# Fitting a minibinder to a winged helix domain

The starting design is a 90-residue minibinder that rests its first and fourth helices against a winged helix DNA-binding domain-containing protein from Polynucleobacter.

Target: MEIKQQQSVVATLALIRKQSAAHLPIGHSFIPYDILVTVVDSFTSEKELTVKALFATLPYSDMGLRYHFRKLVDTGWIELHAVNGDARVKQVKPTDKLSKHFELLSNSLTPLLNIPSFQHDTKITSPQP

Starting binder: QPLLSEEEDREFQEFLESEFEYLREKYPGHVSDEDVRRFAAARTPEEKLAIVEEKAEAVGIRRSRLRKDLFDFLADTLGPEAAFRLLRRR

Folding the sequences together gives this model.
């Protein structure tokens, strides 16, 4: 079963990447993908995320991060909010557009995430909304 | 033969505009109204790149560091062949 499980995990990873590209503006680059996932993860975890912290977390050049970050802001995927009126410190949050697209992505992945861990196990394979 | 496809050229120009605006915002005393007019008047990515490099050096960014960061970005965004061709000409 480990070989079958490994094959299932690999197929799941490939489908997650395909579905992510279908719903998110990630193109060929991992940079916008990592930015968007980090922003949504912080938001759903109720953790504040500043621009500085986002850039410090990701393993890319500042130039690459600035370009993709600005493009994501300008095309309406993420938004900036001043912290306590200080324009130099800005929080990063998903827009309604990003939240909606992530919901669509989540829905497309739900059947994969609900697949039983082991086919021989007690889990009954029934589709659930 | 064009060095970049139309899409690659547009992407590179958008990148250069983003970098120029960053320098203008972060170092306002080093990017003059004349610099803004020069950048807007530049018609090729190569002309815009030269201005970005000039202003980056003026604020103390070493050329070798700037070119490394440029290569890393261009290779990730446009592919290593485009990055190599754009930066070898300089």
């Amino acid at each position: 079963m480990e070989i079958k499980q490994q094959q299932s995990v690999v197929a799941t990873l490939a489908l997650i990447r395909k579905q992510s590209a279908a719903h998110l503006p990630i193109g060929h680059s991992f940079i916008p993908y990592d930015i968007l996932v980090t922003v949504v993860d912080s938001f759903t975890s109720e953790k504040e995320l500043t621009v500085k912290a986002l850039f410090a977390t990701l393993p890319y050049s500042d130039m690459g991060l600035r370009y993709h970050f600005r493009k994501l802001v300008d095309t309406g995927w993420i938004e900036l909010h001043a912290v306590n009126g200080d324009a130099r410190v800005k929080q990063v949050k998903p827009t309604d557009k990003l939240s909606k697209h992530f919901e669509l992505l989540s829905n497309s992945l739900t059947p994969l995430l609900n697949i039983p861990s082991f086919q021989h196990d007690t889990k009954i394979t029934s589709p659930q909304p | 033969q064009p060095l970049l496809s139309e899409e690659e050229d547009r992407e590179f120009q958008e990148f250069l505009e983003s970098e120029f605006e960053y320098l203008r915002e972060k170092y306002p005393g080093h990017v003059s109204d004349e610099d803004v007019r020069r950048f807007a008047a530049a018609r090729t990515p190569e002309e815009k790149l030269a201005i970005v490099e000039e202003k980056a050096e003026a604020v103390g960014i070493r050329r070798s560091r700037l070119r490394k960061d440029l290569f890393d970005f261009l290779a990730d965004t446009l592919g290593p062949e485009a990055a190599f061709r754009l930066l070898r000409r300089r």

None of these binders has been made or assayed, so every structure and outcome is a prediction.

Binder helix 1 meets target M63, R66, Y67, R70 and K71. Helix 4 also covers target M63 and Y67, and extends to G64, H68, S29 and I31. Each round makes replacements in the running best binder, initially this one.

## Helix 4 and the periphery

Q: Round 1 changes binder G60, a loop residue with no lasting target contact. Is G60D expected to be affinity-enhancing or affinity-reducing?

A: Expected to be reducing, so the starting design stays. No reliable bound arrangement emerges. The loop may need glycine's flexibility, though the contacts offer no explanation.

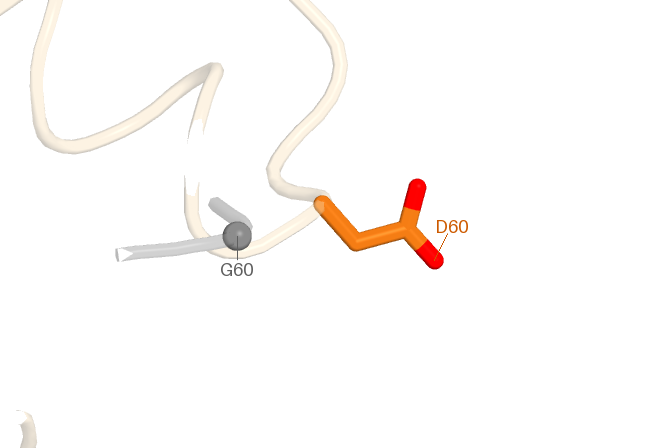
G60D, with no target residue near enough to draw; close-ups show old side chains in gray, new ones in orange and target residues in blue. Dashes in these pictures mark polar contacts in a single prediction; only those that persist from model to model count as bonds in the text.

Q: In round 2, binder L66 leans on target M63, T77 hydrogen-bonds to target H68, and R90 has no stable partner. Does predicted binding get worse or better with L66F/T77S/R90Q?

A: Better, most likely, and all three carry forward. F66 still meets target M63, S77 makes a backbone hydrogen bond with target H28, and Q90 stays free. Binder E11 loses its hydrogen bond to target Y67. The larger ring may cover the methionine better, but no replacement can be credited alone.

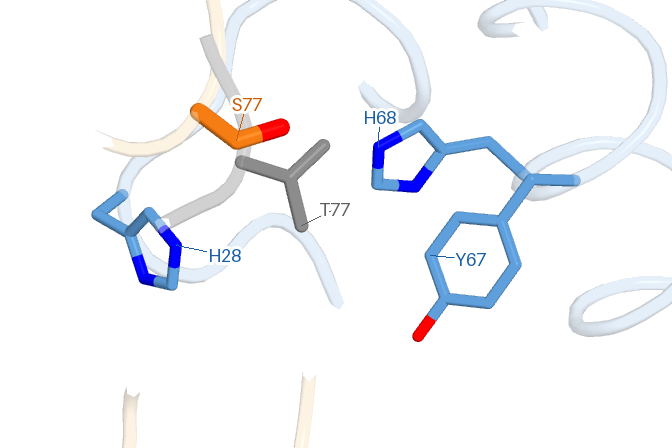
T77S with target H28, Y67 and H68.

Q: In round 3, binder F73 lies against target G64 and Y67, while F39 in helix 2 makes no lasting contact. How does F39I/F73Y fare against the running best?

A: It is predicted to fare better, and both are kept. Y73 has the same partners, I39 has none, and binder E14 loses its hydrogen bond to target Y67. These contacts do not explain the gain.

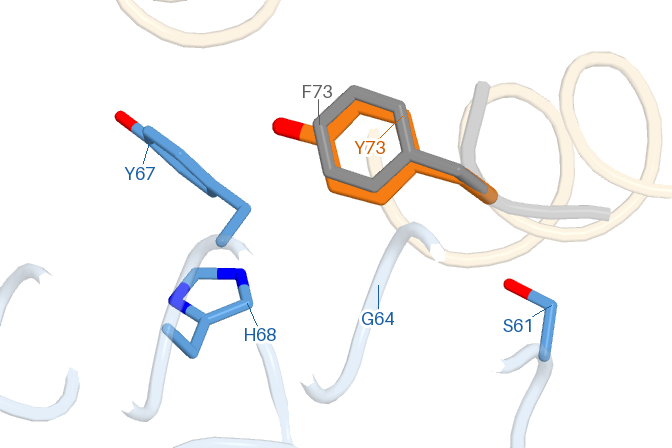
F73Y with target S61, G64, Y67 and H68.

## Around target S61, M63 and R66

Q: Round 4 tries E19N/Y22W/F66M. Binder E19 forms a salt bridge with target R66, Y22 rests on that arginine, and E19 and F66 touch target M63. Should I worry about wrecking binding?

A: Yes, binding is predicted to worsen greatly, and the set is dropped. The binder cannot be placed with confidence. Losing the salt bridge is one plausible cause among three simultaneous changes.

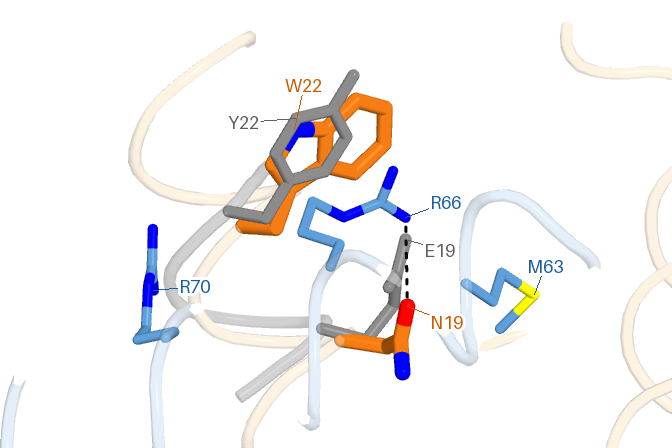
E19N and Y22W with target M63, R66 and R70.

Q: In round 5, binder D76 in helix 4 hydrogen-bonds to target S29 and touches target I31. Does D76E reduce affinity?

A: No, predicted affinity increases, and E76 joins the running best. It lies against target I31, Y60 and S61, hydrogen-bonding to the serine's backbone and side chain. The extra methylene probably brings the carboxylate within reach of this loop.

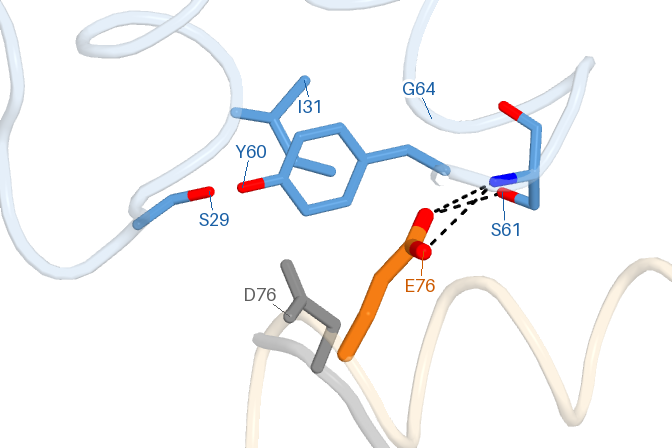
D76E with target S29, I31, Y60, S61 and G64.

Q: Round 6 alters that glutamate, the salt-bridging E19, and binder D69, which touches target M63. Is E19T/D69N/E76M expected to enhance or reduce affinity?

A: Expected to reduce it sharply, so it is discarded. No dependable complex is modelled. Removing three acids probably sacrifices polar contacts with target R66 and S61, though their shares cannot be separated.

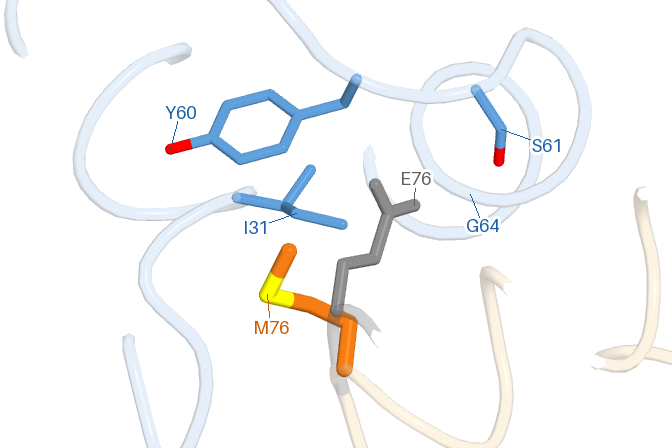
E76M with target I31, Y60, S61 and G64.

Q: Round 7 changes only binder E19, the partner of target M63 and R66. Does modelled binding get worse or better with E19R?

A: Much worse, most likely, so E19 stays. The binder's placement becomes uncertain. Arginine presumably turns attraction to target R66 into repulsion.

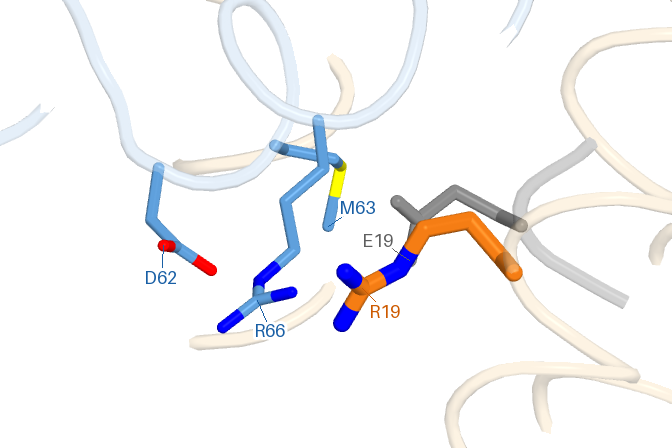
E19R with target D62, M63 and R66.

## The rim and beyond

Q: In round 8, binder E21 in helix 1 only grazes target R70. How does E21D fare?

A: About equally, by prediction, and it is not adopted. D21 grazes the same arginine, suggesting that side-chain length matters little for so marginal a contact.

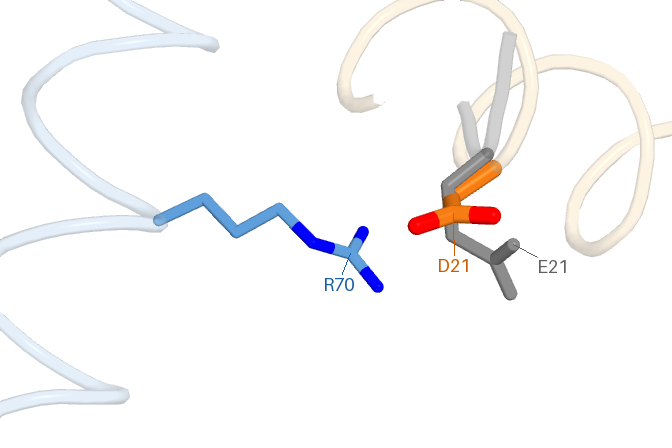
E21D with target R70.

Q: Round 9 reverses the charge of binder E57, in helix 3 and without a regular target partner. Should I worry about E57R?

A: No, it seems to leave predicted binding alone, and the running best stands. R57 also finds no partner, which is probably why the reversal is tolerated.

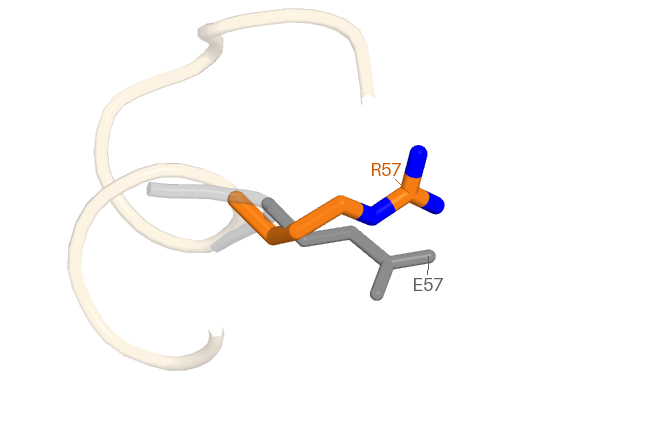
E57R, with no target residue close enough to show.

## Along the target helix from D62 to R70

Q: In round 10, binder F15 in helix 1 sits against target M63 and Y67. Does F15M reduce affinity?

A: No, computed affinity rises, and M15 is kept. It touches only target Y67, and binder E11 loses a hydrogen bond to that tyrosine, a bond that comes and goes between models. Binder D69 now contacts target D62 and hydrogen-bonds to its backbone, despite their like charges. A flexible methionine may let helix 4 settle closer.

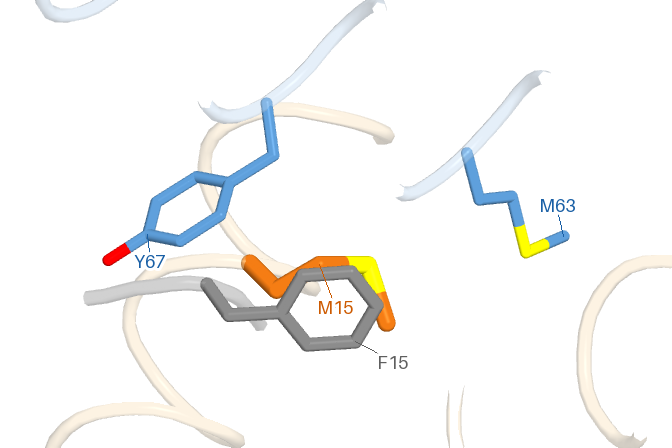
F15M with target M63 and Y67.

Q: In round 11, binder D69 bonds to the backbone of target D62 and M63 and pairs with target R66, while Y73 covers target M63 and G64. Is D69W/Y73L expected to enhance or reduce affinity?

A: Expected to reduce it greatly, so neither is kept. W69 retains only contact with target M63, and L73 touches target M63, G64 and Y67. Binder S77 gains a hydrogen bond to target H68, while E14 stops resting on target Y67. The aspartate's lost polar network is a likely cause, although leucine may contribute.

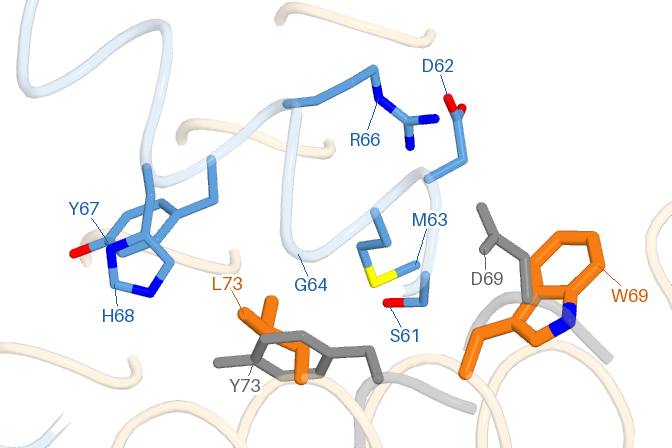
D69W and Y73L with target S61, D62, M63, G64, R66, Y67 and H68.

Q: Round 12 returns to binder E21, still just brushing target R70. Does predicted binding get worse or better with E21D on this running best?

A: Most likely neither, so E21 remains. The shorter acid again keeps the charge and the faint contact.

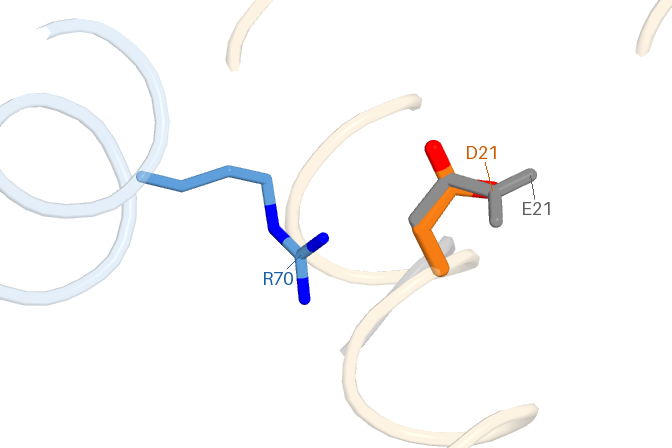
E21D beside target R70.

Q: In round 13, binder E19 still touches target M63 and pairs with target R66. How does E19W fare?

A: It is predicted to fare worse and is set aside. W19 touches target M63 but cannot form a salt bridge. Binder D69 also loses its bridge to target R66, while gaining contact with target S61. Nonpolar bulk apparently cannot substitute for charge here.

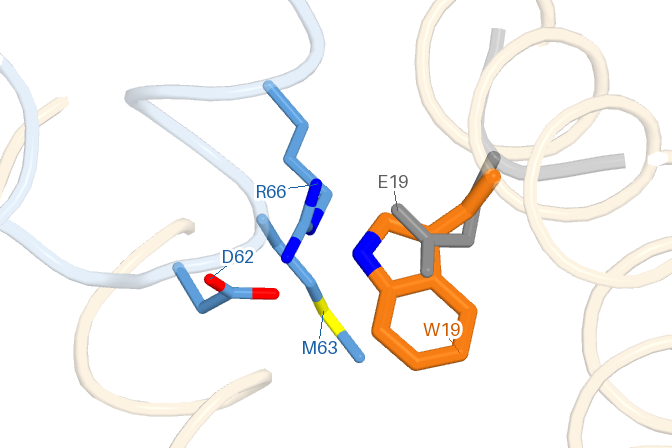
E19W with target D62, M63 and R66.

Q: Round 14 enlarges binder Y73, which lies over target M63 and G64. Should I worry about Y73W?

A: Yes, binding is predicted to worsen severely, and Y73 stays. W73 touches only target G64, and binder E76 loses a hydrogen bond to target S61. The bigger ring may disturb the seating of helix 4.

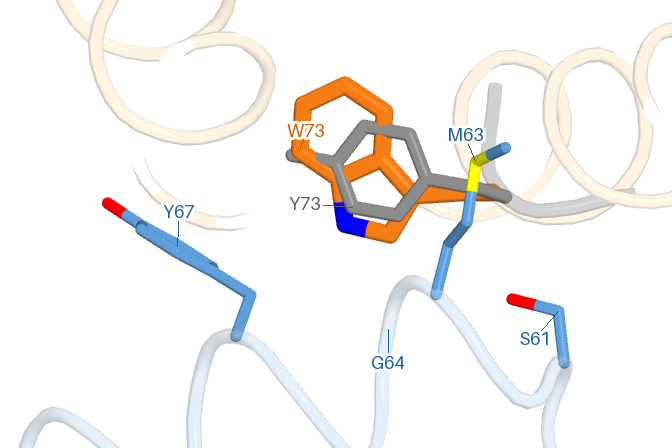
Y73W with target S61, M63, G64 and Y67.

Q: In round 15, binder E11 rests on target Y67, D69 engages target D62, M63 and R66, and D72 skims target S61. Does E11W/D69K/D72T reduce affinity?

A: Yes, predicted affinity falls steeply, and the set is rejected. W11 still meets target Y67, but K69 scarcely reaches target D62 and M63, and T72 has no stable contact. Binder Y73 gains a hydrogen bond to target H68. A positive charge near target R66 is a plausible culprit, though it is not tested alone.

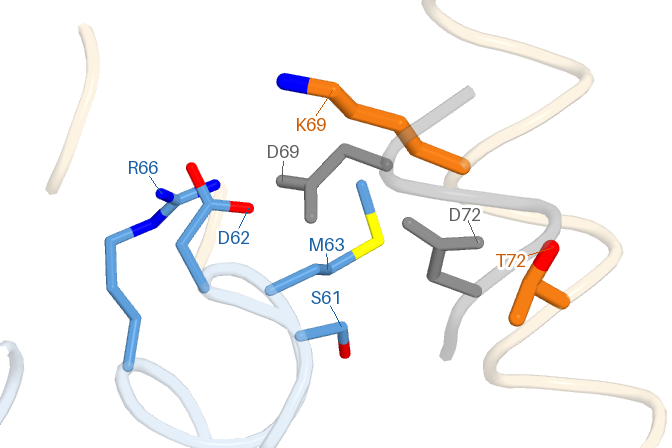
D69K and D72T with target S61, D62, M63 and R66.

Q: Round 16 removes the hydroxyl from binder Y73, over target M63 and G64. Is Y73F expected to enhance or reduce affinity?

A: Expected to reduce it greatly, so tyrosine is retained. F73 touches target M63, G64 and Y67, and binder E11 regains its hydrogen bond to target Y67, but D69 loses its hold on target D62. The hydroxyl shows no steady bond to the target in the running best, so it may help indirectly by positioning helix 4.

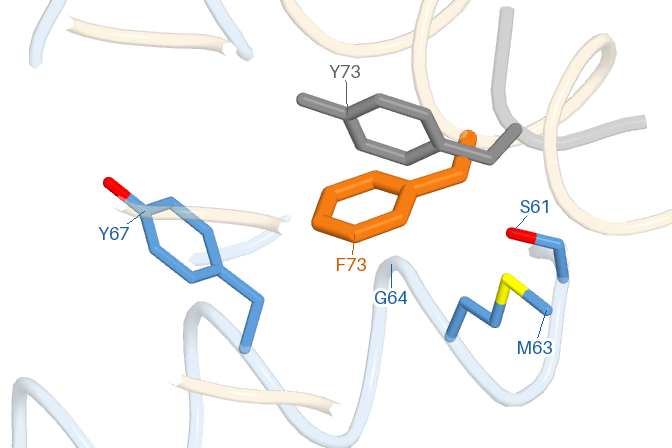
Y73F with target S61, M63, G64 and Y67.

Q: In round 17, binder E14 in helix 1 touches and hydrogen-bonds to target Y67. Does modelled binding get worse or better with E14Q?

A: Most likely neither, and E14 stays. Q14 preserves both interactions, and binder E11 adds a hydrogen bond to the same tyrosine. The charge seems dispensable when an amide can make the bond.

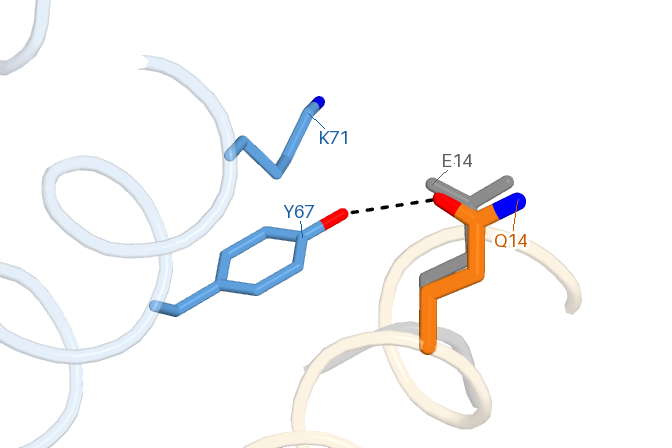
E14Q with target Y67 and K71.

## The whole interface

The overall best is the round 10 design, carrying F15M/F39I/L66F/F73Y/D76E/T77S/R90Q. It is predicted to bind far better than the start, with a confidently modelled interface.

Its sequence: QPLLSEEEDREFQEMLESEFEYLREKYPGHVSDEDVRRIAAARTPEEKLAIVEEKAEAVGIRRSRFRKDLFDYLAESLGPEAAFRLLRRQ

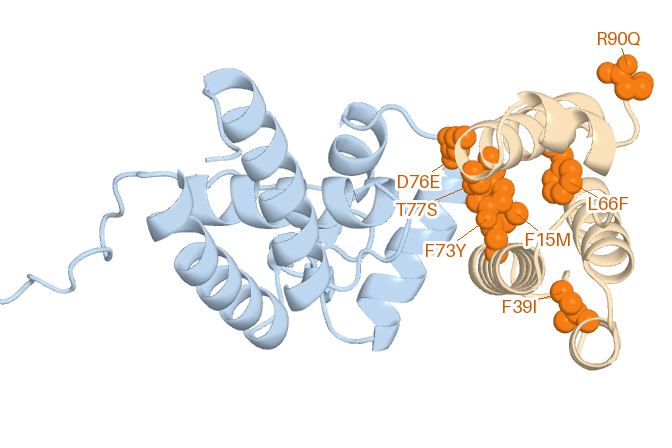
The final complex, with the target pale blue, the binder pale orange and side chains that differ from the start as orange spheres.

The predictions favor a binder that combines well-placed acids with close cover of the target helix. Binder E19 and D69 pair with target R66, D69 also bonds to the backbone of target D62 and M63, and E76 has the length to reach target S61. Over target M63 and G64, binder position 73 favors tyrosine above phenylalanine or tryptophan. Beside target Y67, position 15 favors methionine above phenylalanine. Binder F66 and L70 add nonpolar cover for target M63, and Y22 rests on target R66, though none is tested alone.

Conservative replacements at binder positions 14 and 21, and a charge reversal at 57, make little predicted difference. The predictions argue against giving up the acid at 19, altering Y73 or putting aspartate in place of binder G60. They also disfavor removing the acids at 69 and 76, although that evidence comes only from combined replacements.